The target is a DUF4760 domain-containing protein from Gammaproteobacteria.

Target sequence: MDICSWDWGAIATFTGAGVALFISWQWKHQKASEVIANEAKKFIVNLAILQSLQSEIRKIIYESNGYNSANKEIDNFKEIHKLLNDSAIMLGESLKDTAISHYSSTVMAQAIIFEKDIDKYKNGEISLAKIRLIDPNDAKIITDIYIDYALYKKTI

Starting minibinder sequence: MTLEEYAEKLKKEKTKEEVYAIGKEFLAEKFADAGGNFSDSQYDLLYEFYKYKDKRFEEILKEEAEQ

A model of the two together, with the target as the first chain:
């Protein structure tokens, strides 16, 4: 369909204005989706790092028969946990999805409990085996949700 | 409210949003101190409460998938 034969100046002007408004709207939407995708990537990576640190902390303590307390790795866990929490807040406020909020709050609570159990272990109050970990099933669920945002399969 | 009372309250809720709201209510009641110096029993309570909340949330998701 070519309507340029009627009034090319007016048609080009209206089409150009319409395209400019659409492009401006698409830039705002695309930018917001990019921020969400980037934050979802951060969440996924940091959660994976937390799970890896939990395994490494247990391994170091176990293999050293408690002589190595894994303090450097525990400090790193606390730092990554803060970054994960920042991402969880931003994503929860932006997406307003109850399932997302539920599963992210669940893994955040599990991370807090791990840090507390580490303190209990260092105080001799519990054994290494009693330290509670992030549930890999819950971690997988929230990771699978955020993968869709990270790959632009879902947008806001 | 006690943990048992929260568990019963969770069982009565029929939507994901209501279950999540109970979670916020629990945190506001049991973890109100912004200073972050919480007792061992508060963390144990957090662990047990989240097990009940997760169980109820999963039940509701299954019911929704069956509709």
């Amino acid at each position: 369909m070519d309507i340029c034969s009627w009034d090319w100046g007016a048609i080009a002007t209206f089409t150009g204005a319409g395209v400019a408004l659409f492009i401006s709207w698409q830039w705002k939407h695309q930018k917001a989706s990019e921020v969400i995708a980037n934050e979802a990537k951060k969440f996924i990576v940091n959660l994976a790092i937390l799970q890896s640190l939990q395994s490494e902390i247990r391994k170091i303590i176990y293999e050293s028969n408690g002589y190595n307390s894994a303090n450097k790795e525990i400090d790193n866990f606390k730092e990554i946990h803060k970054l994960l929490n920042d991402s969880a807040i931003m994503l929860g406020e932006s997406l307003k999805d109850t399932a997302i909020s539920h599963y992210s709050s669940t893994v955040m609570a599990q991370a807090i409990i791990f840090e507390k159990d580490i303190d209990k272990y260092k105080n001799g109050e519990i054994s290494l085996a009693k330290i509670r970990l992030i549930d890999p099933n819950d971690a997988k669920i929230i990771t699978d949700i955020y993968i869709d945002y990270a790959l632009y399969k879902k947008t806001i | 409210m006690t943990l048992e009372e929260y568990a019963e309250k969770l069982k009565k809720e029929k939507t994901k949003e209501e279950v999540y709201a109970i979670g916020k209510e629990f945190l506001a009641e049991k973890f109100a101190d912004a200073g972050g110096n919480f007792s061992d029993s508060q963390y144990d309570l957090l662990y047990e409460f989240y097990k009940y909340k997760d169980k109820r949330f999963e039940e509701i998701l299954k019911e929704e998938a069956e509709q």

All the structures and changes in binding described here come from computation, not experiment.

What happens when the binder's tyrosine 43, which lies against the target's Ile112 and Lys116, is changed to valine? Predicted binding is about the same, so the starting sequence remains the working design. The mutant cannot be placed reliably on the target, leaving valine's contacts unknown.

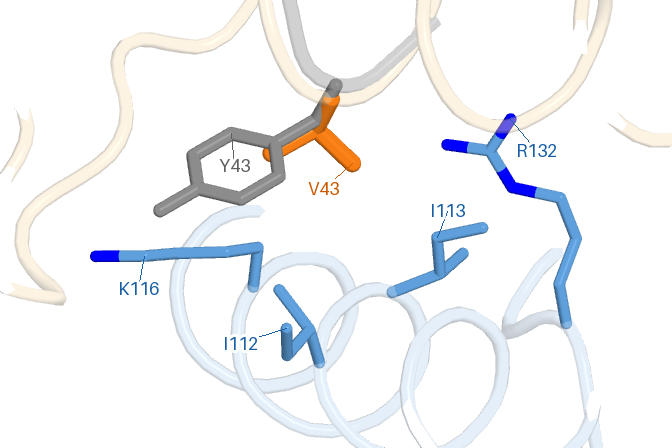
Tyrosine 43 to valine, with the old side chain gray, the new one orange, and the target's Ile112, Ile113, Lys116 and Arg132 blue. Dashes in these pictures mark polar contacts in a single prediction; the discussion ignores those that don't recur across predictions.

What about tyrosine 47 to tryptophan together with leucine 61 to glutamate? The tyrosine touches the target's Ile113 and Arg132, and the leucine its Tyr103. Predicted binding is much stronger, and this becomes the working design. Tryptophan keeps the old contacts and reaches the target's Gln110, while glutamate stays against Tyr103 and adds a hydrogen bond to it. The broader ring, the new bond or both may outweigh the loss of a salt bridge between binder Asp40 and target Lys116.

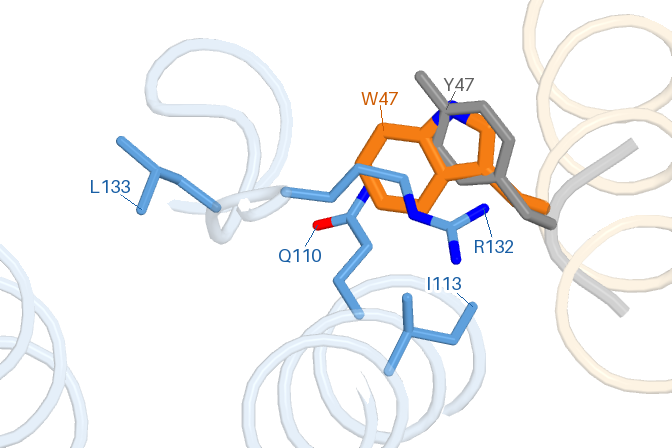
Tyrosine 47 to tryptophan, beside the target's Gln110, Ile113, Arg132 and Leu133.

How does the binder respond to tyrosine 43 to lysine, tryptophan 47 to tyrosine and phenylalanine 57 to tyrosine? On the target, the first two cover Gln110, Ile112, Ile113, Lys116 and Arg132, and the phenylalanine sits among Thr98, Ala99, His102 and Tyr103. Binding is predicted to be far weaker. No dependable pose emerges, though poorer nonpolar packing is a plausible cause.

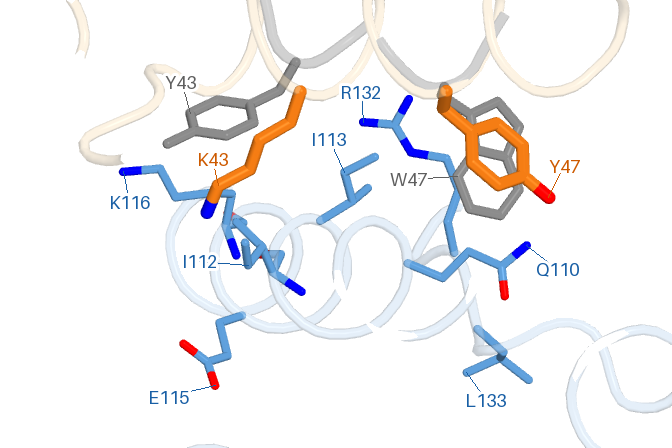
Tryptophan 47 to tyrosine and tyrosine 43 to lysine, overlaid on the earlier pose near target Gln110, Ile113 and Lys116.

What follows from aspartate 40 to histidine, tyrosine 43 to arginine and aspartate 44 to tyrosine? The binder's Asp40 touches target Lys120, its Tyr43 meets target Ile112, Ile113 and Lys116, and its Asp44 forms salt bridges with target Lys120 and Arg132. The prediction is much weaker binding. The new contacts are uncertain, but removing two acids and adding a base probably suits this positively charged patch poorly.

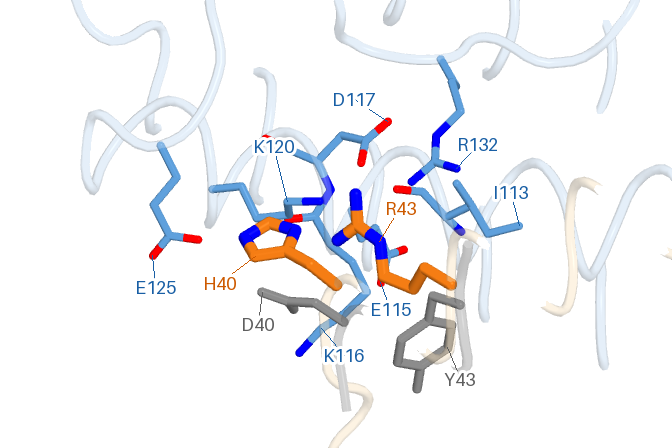
Tyrosine 43 to arginine and aspartate 40 to histidine, overlaid on the earlier pose near target Lys116, Lys120 and Glu125.

What if the substitutions are lysine 16 to arginine, aspartate 40 to glutamine and glutamate 61 to isoleucine? The lysine grazes the target's Thr98, the aspartate touches its Lys120, and the glutamate hydrogen-bonds to its Tyr103. Predicted binding weakens sharply, with no trustworthy pose. Isoleucine's side chain cannot make that hydrogen bond, which may account for part of the loss.

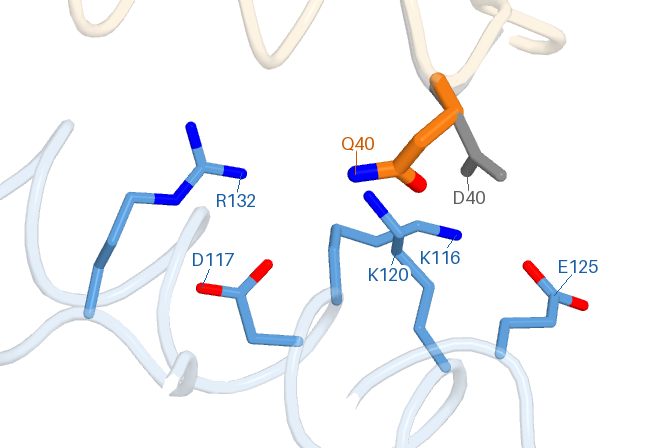
Aspartate 40 to glutamine, overlaid on the earlier pose near target Lys116, Lys120 and Glu125.

How do aspartate 40 to proline, tryptophan 47 to tyrosine and phenylalanine 57 to tyrosine fare together? The original residues span the site, from the target's Lys120 past Ile113 to His102 and Tyr103. This mutant has far weaker predicted binding, and its placement is unresolved. Proline might disturb the binder's third helix, or the smaller ring at 47 might give up useful contact, but neither effect is isolated.

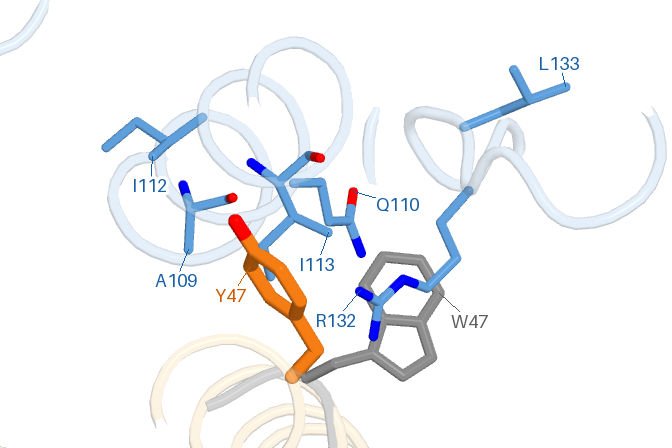
Tryptophan 47 to tyrosine, overlaid on the earlier pose near target Gln110, Ile113 and Arg132.

What comes of lysine 16 to histidine, tyrosine 43 to arginine and aspartate 54 to threonine? The lysine skims the target's Thr98, the tyrosine rests on its Ile112, Ile113 and Lys116, and the aspartate hydrogen-bonds to its His102. Much weaker binding is predicted. Without a reliable structure, charge repulsion near Lys116 and a lost bond to His102 are only possible explanations.

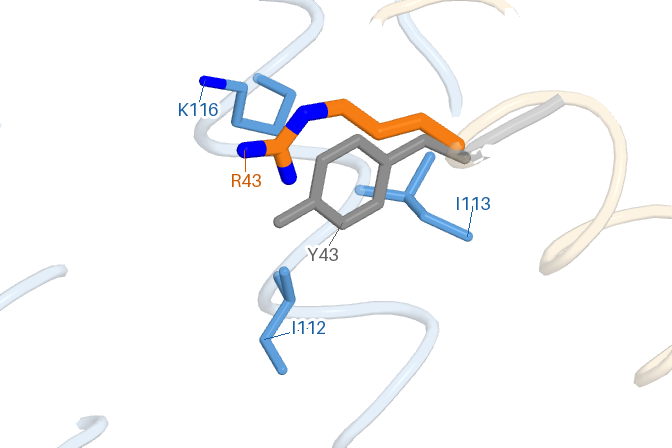
Tyrosine 43 to arginine, overlaid on the earlier pose near target Ile112, Ile113 and Lys116.

What does tyrosine 50 to histidine do, where the binder's ring lies over the target's Thr106 and Ala109? Predicted binding is weaker. Histidine keeps both contacts and hydrogen-bonds to Thr106, as binder Asp54 now does too, but binder Lys53 loses its hydrogen bond to target His102. The added polar bonds apparently do not make up for that loss and the smaller ring.

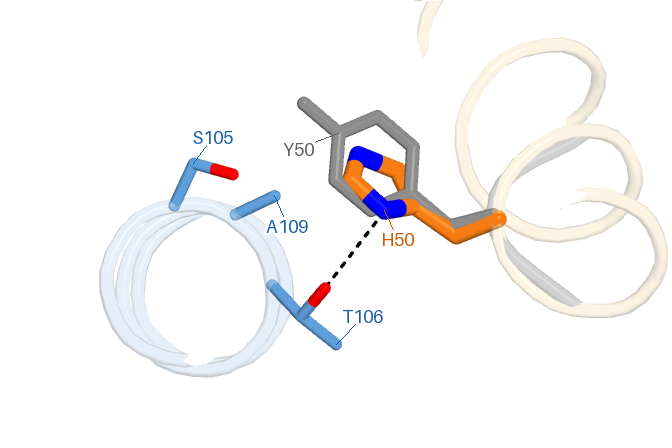
Tyrosine 50 to histidine, beside the target's Ser105, Thr106 and Ala109.

And aspartate 54 to histidine on its own? The aspartate hydrogen-bonds to the target's His102 but also sits near its like-charged Asp135 and Asp138. Predicted binding turns far weaker, and no clear pose results. Since nothing else is substituted, the aspartate's small size or its hydrogen bond seems to matter more than relief from repulsion.

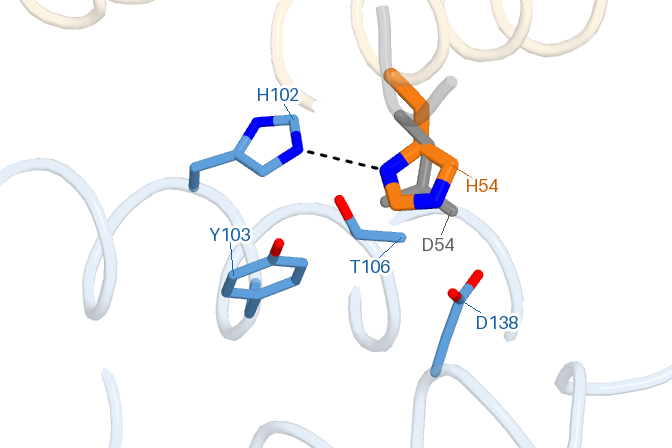
Aspartate 54 to histidine, beside the target's His102, Tyr103, Thr106 and Asp138.

What is the effect of phenylalanine 57 to threonine, at a position surrounded by the target's Thr98, Ala99, His102 and Tyr103? It makes predicted binding much weaker. Threonine's contacts cannot be assigned, but a short, polar side chain probably leaves empty the space that the ring fills.

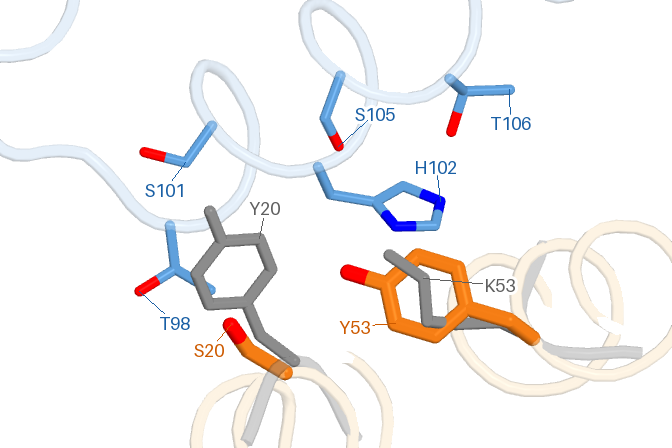
Tyrosine 20 to serine and lysine 53 to tyrosine, overlaid on the earlier pose near target Thr98, Ser101 and His102.

That mutant is preceded in the series by another built on the same working design: what do tyrosine 20 to serine and lysine 53 to tyrosine do? The original tyrosine leans on the target's Thr98, Ser101 and His102, and the lysine hydrogen-bonds to that histidine. The pair gives far weaker predicted binding, with no settled pose. Either substitution could remove support around the target's His102.

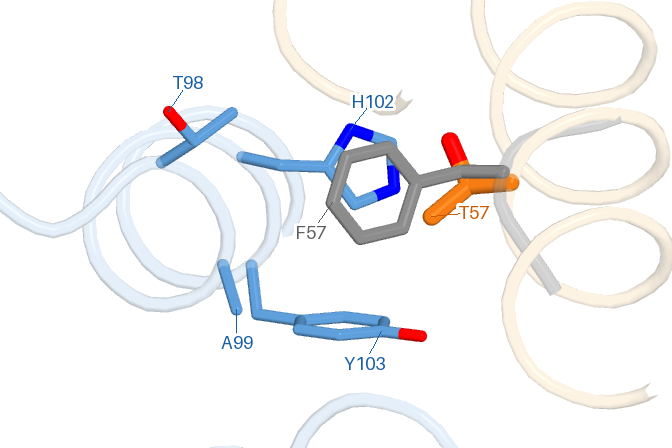
Phenylalanine 57 to threonine, overlaid on the earlier pose near target Thr98, Ala99, His102 and Tyr103.

Where do aspartate 44 to histidine, leucine 46 to tryptophan and tryptophan 47 to threonine lead? The aspartate pairs with the target's Lys120 and Arg132, while the leucine and tryptophan both meet its Ile113. Predicted binding is much weaker, and the mutant's position is uncertain. Lost charge pairing and a poor fit around Ile113 could each contribute.

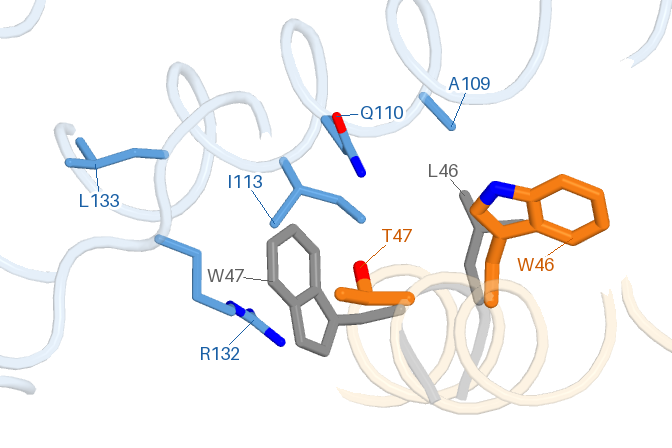
Tryptophan 47 to threonine and leucine 46 to tryptophan, overlaid on the earlier pose near target Ala109, Ile113 and Arg132.

What about glutamate 58 to isoleucine, where the binder's acid lies near the target's Asp138? Binding is predicted to be stronger, and the substitution joins the working design. Isoleucine settles against the target's Tyr103, so the gain likely reflects less repulsion, added packing or both.

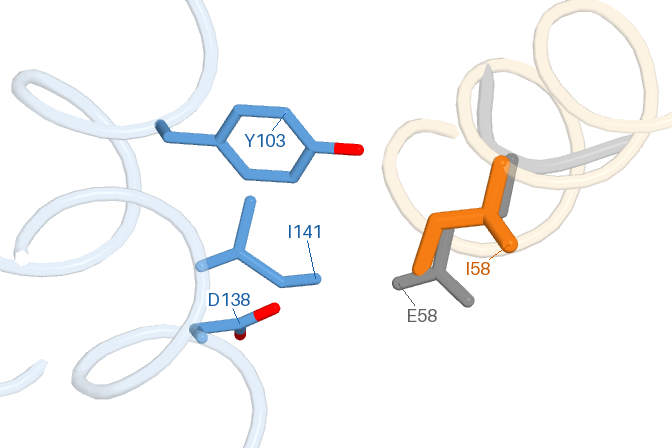
Glutamate 58 to isoleucine, beside the target's Tyr103, Asp138 and Ile141.

How does tyrosine 20 to leucine compare, given the ring's contacts with the target's Thr98, Ser101 and His102? Predicted binding comes out weaker, so tyrosine stays. Leucine reaches the same residues, and binder Lys16 and Leu46 gain contact with target Thr98 and Ala109, respectively. However, binder Glu17 loses its hydrogen bond to Thr98 and binder Ile58 leaves target Tyr103, suggesting a small, costly shift in fit.

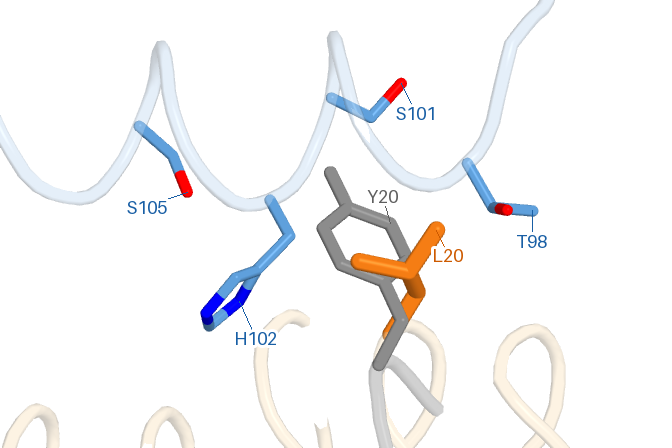
Tyrosine 20 to leucine, beside the target's Thr98, Ser101, His102 and Ser105.

What if tyrosine 20 to histidine accompanies phenylalanine 57 to glutamine? Both original rings touch the target's Thr98 and His102. The result is far weaker predicted binding, without a credible pose. A polar replacement at 57 may again be at fault, although position 20 could share the blame.

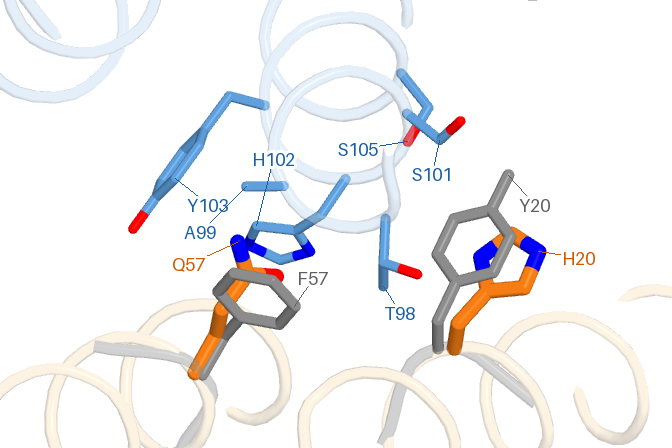
Tyrosine 20 to histidine and phenylalanine 57 to glutamine, overlaid on the earlier pose near target Thr98, His102 and Tyr103.

What results from glutamate 13 to alanine, tyrosine 20 to leucine and isoleucine 58 to lysine? The glutamate sits in a loop with no lasting target contact, the tyrosine meets the target's Thr98, Ser101 and His102, and the isoleucine its Tyr103. Predicted binding is stronger, and all three enter the working design. Alanine makes no steady contact and leucine keeps the tyrosine's partners, while lysine lies along Tyr103 and forms a salt bridge with target Asp138. Because leucine alone is unfavorable, that bridge is the likeliest source of the gain, though no mutant isolates it.

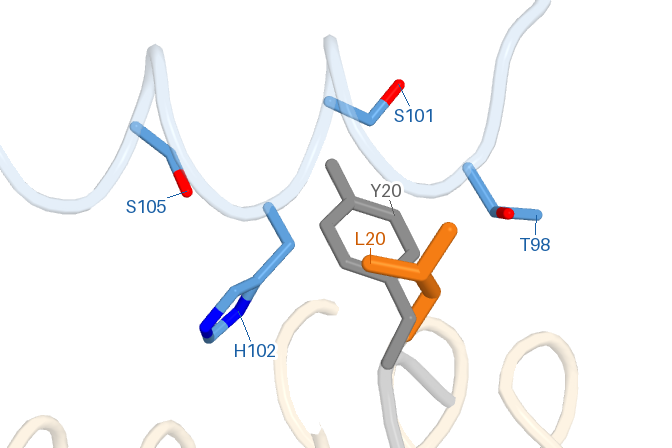
Tyrosine 20 to leucine, with target residues Thr98, Ser101, His102 and Ser105.

What happens with leucine 46 to alanine, aspartate 54 to serine and lysine 58 to threonine? The leucine touches the target's Ala109 and Ile113, the aspartate bonds to its His102, and the lysine engages its Tyr103 and Asp138. Predicted binding is far weaker. Alanine has no stable contact, serine only brushes target His102 and Thr106, and threonine hardly reaches Tyr103. The shorter side chains appear to loosen several parts of the interface at once.

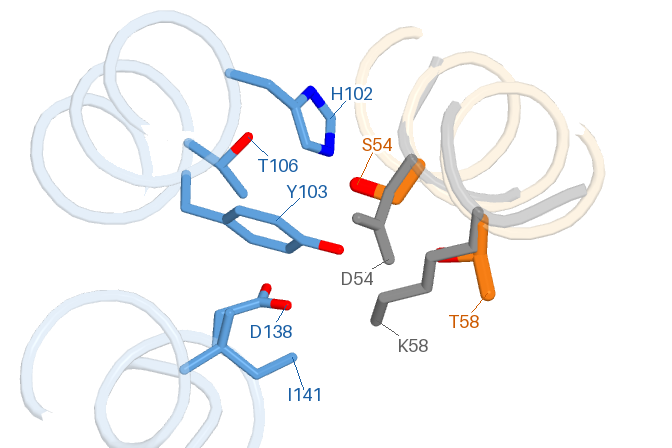
Aspartate 54 to serine and lysine 58 to threonine, beside the target's His102, Tyr103, Thr106 and Asp138.

The best design overall carries glutamate 13 to alanine, tyrosine 20 to leucine, tyrosine 47 to tryptophan, glutamate 58 to lysine and leucine 61 to glutamate. Its interface is modelled with confidence, and its predicted binding is much stronger than that of the start.

Final sequence: MTLEEYAEKLKKAKTKEEVLAIGKEFLAEKFADAGGNFSDSQYDLLWEFYKYKDKRFKEIEKEEAEQ

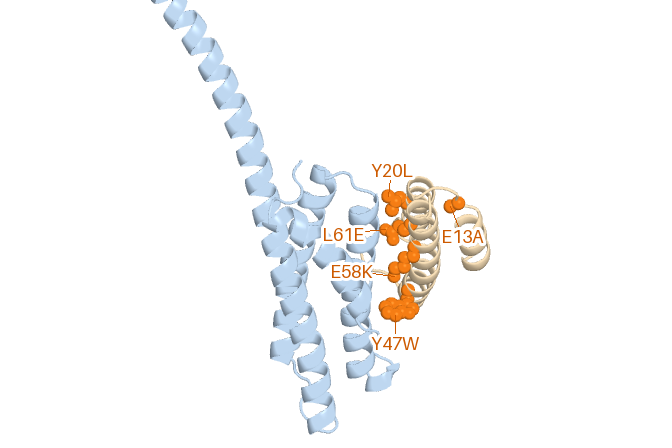
The whole final complex, with the target pale blue, the binder pale orange, and side chains that differ from the start as orange spheres.

The predictions favor a binder whose third helix lays large nonpolar and aromatic side chains along the target: Leu46 and Trp47 around target Ile113, Tyr50 over target Thr106 and Ala109, and Phe57 beside target His102 and Tyr103. On the binder's second helix, tyrosine is preferred to leucine at 20 when the two are compared alone.

Around this core, the favored designs keep aspartates at binder positions 40 and 44, facing the target's Lys116, Lys120 and Arg132. They also hydrogen-bond binder Lys53 and Asp54 to target His102, and binder Glu61 to target Tyr103. Binder position 58 does best with a side chain that reaches Tyr103 without bringing negative charge near target Asp138, as isoleucine and lysine do.

The predictions argue most directly against histidine at binder position 50 or 54 and threonine at 57. Position 43 tolerates valine, while positive charge there and smaller side chains at 47 look best avoided, though that evidence comes only from combined substitutions.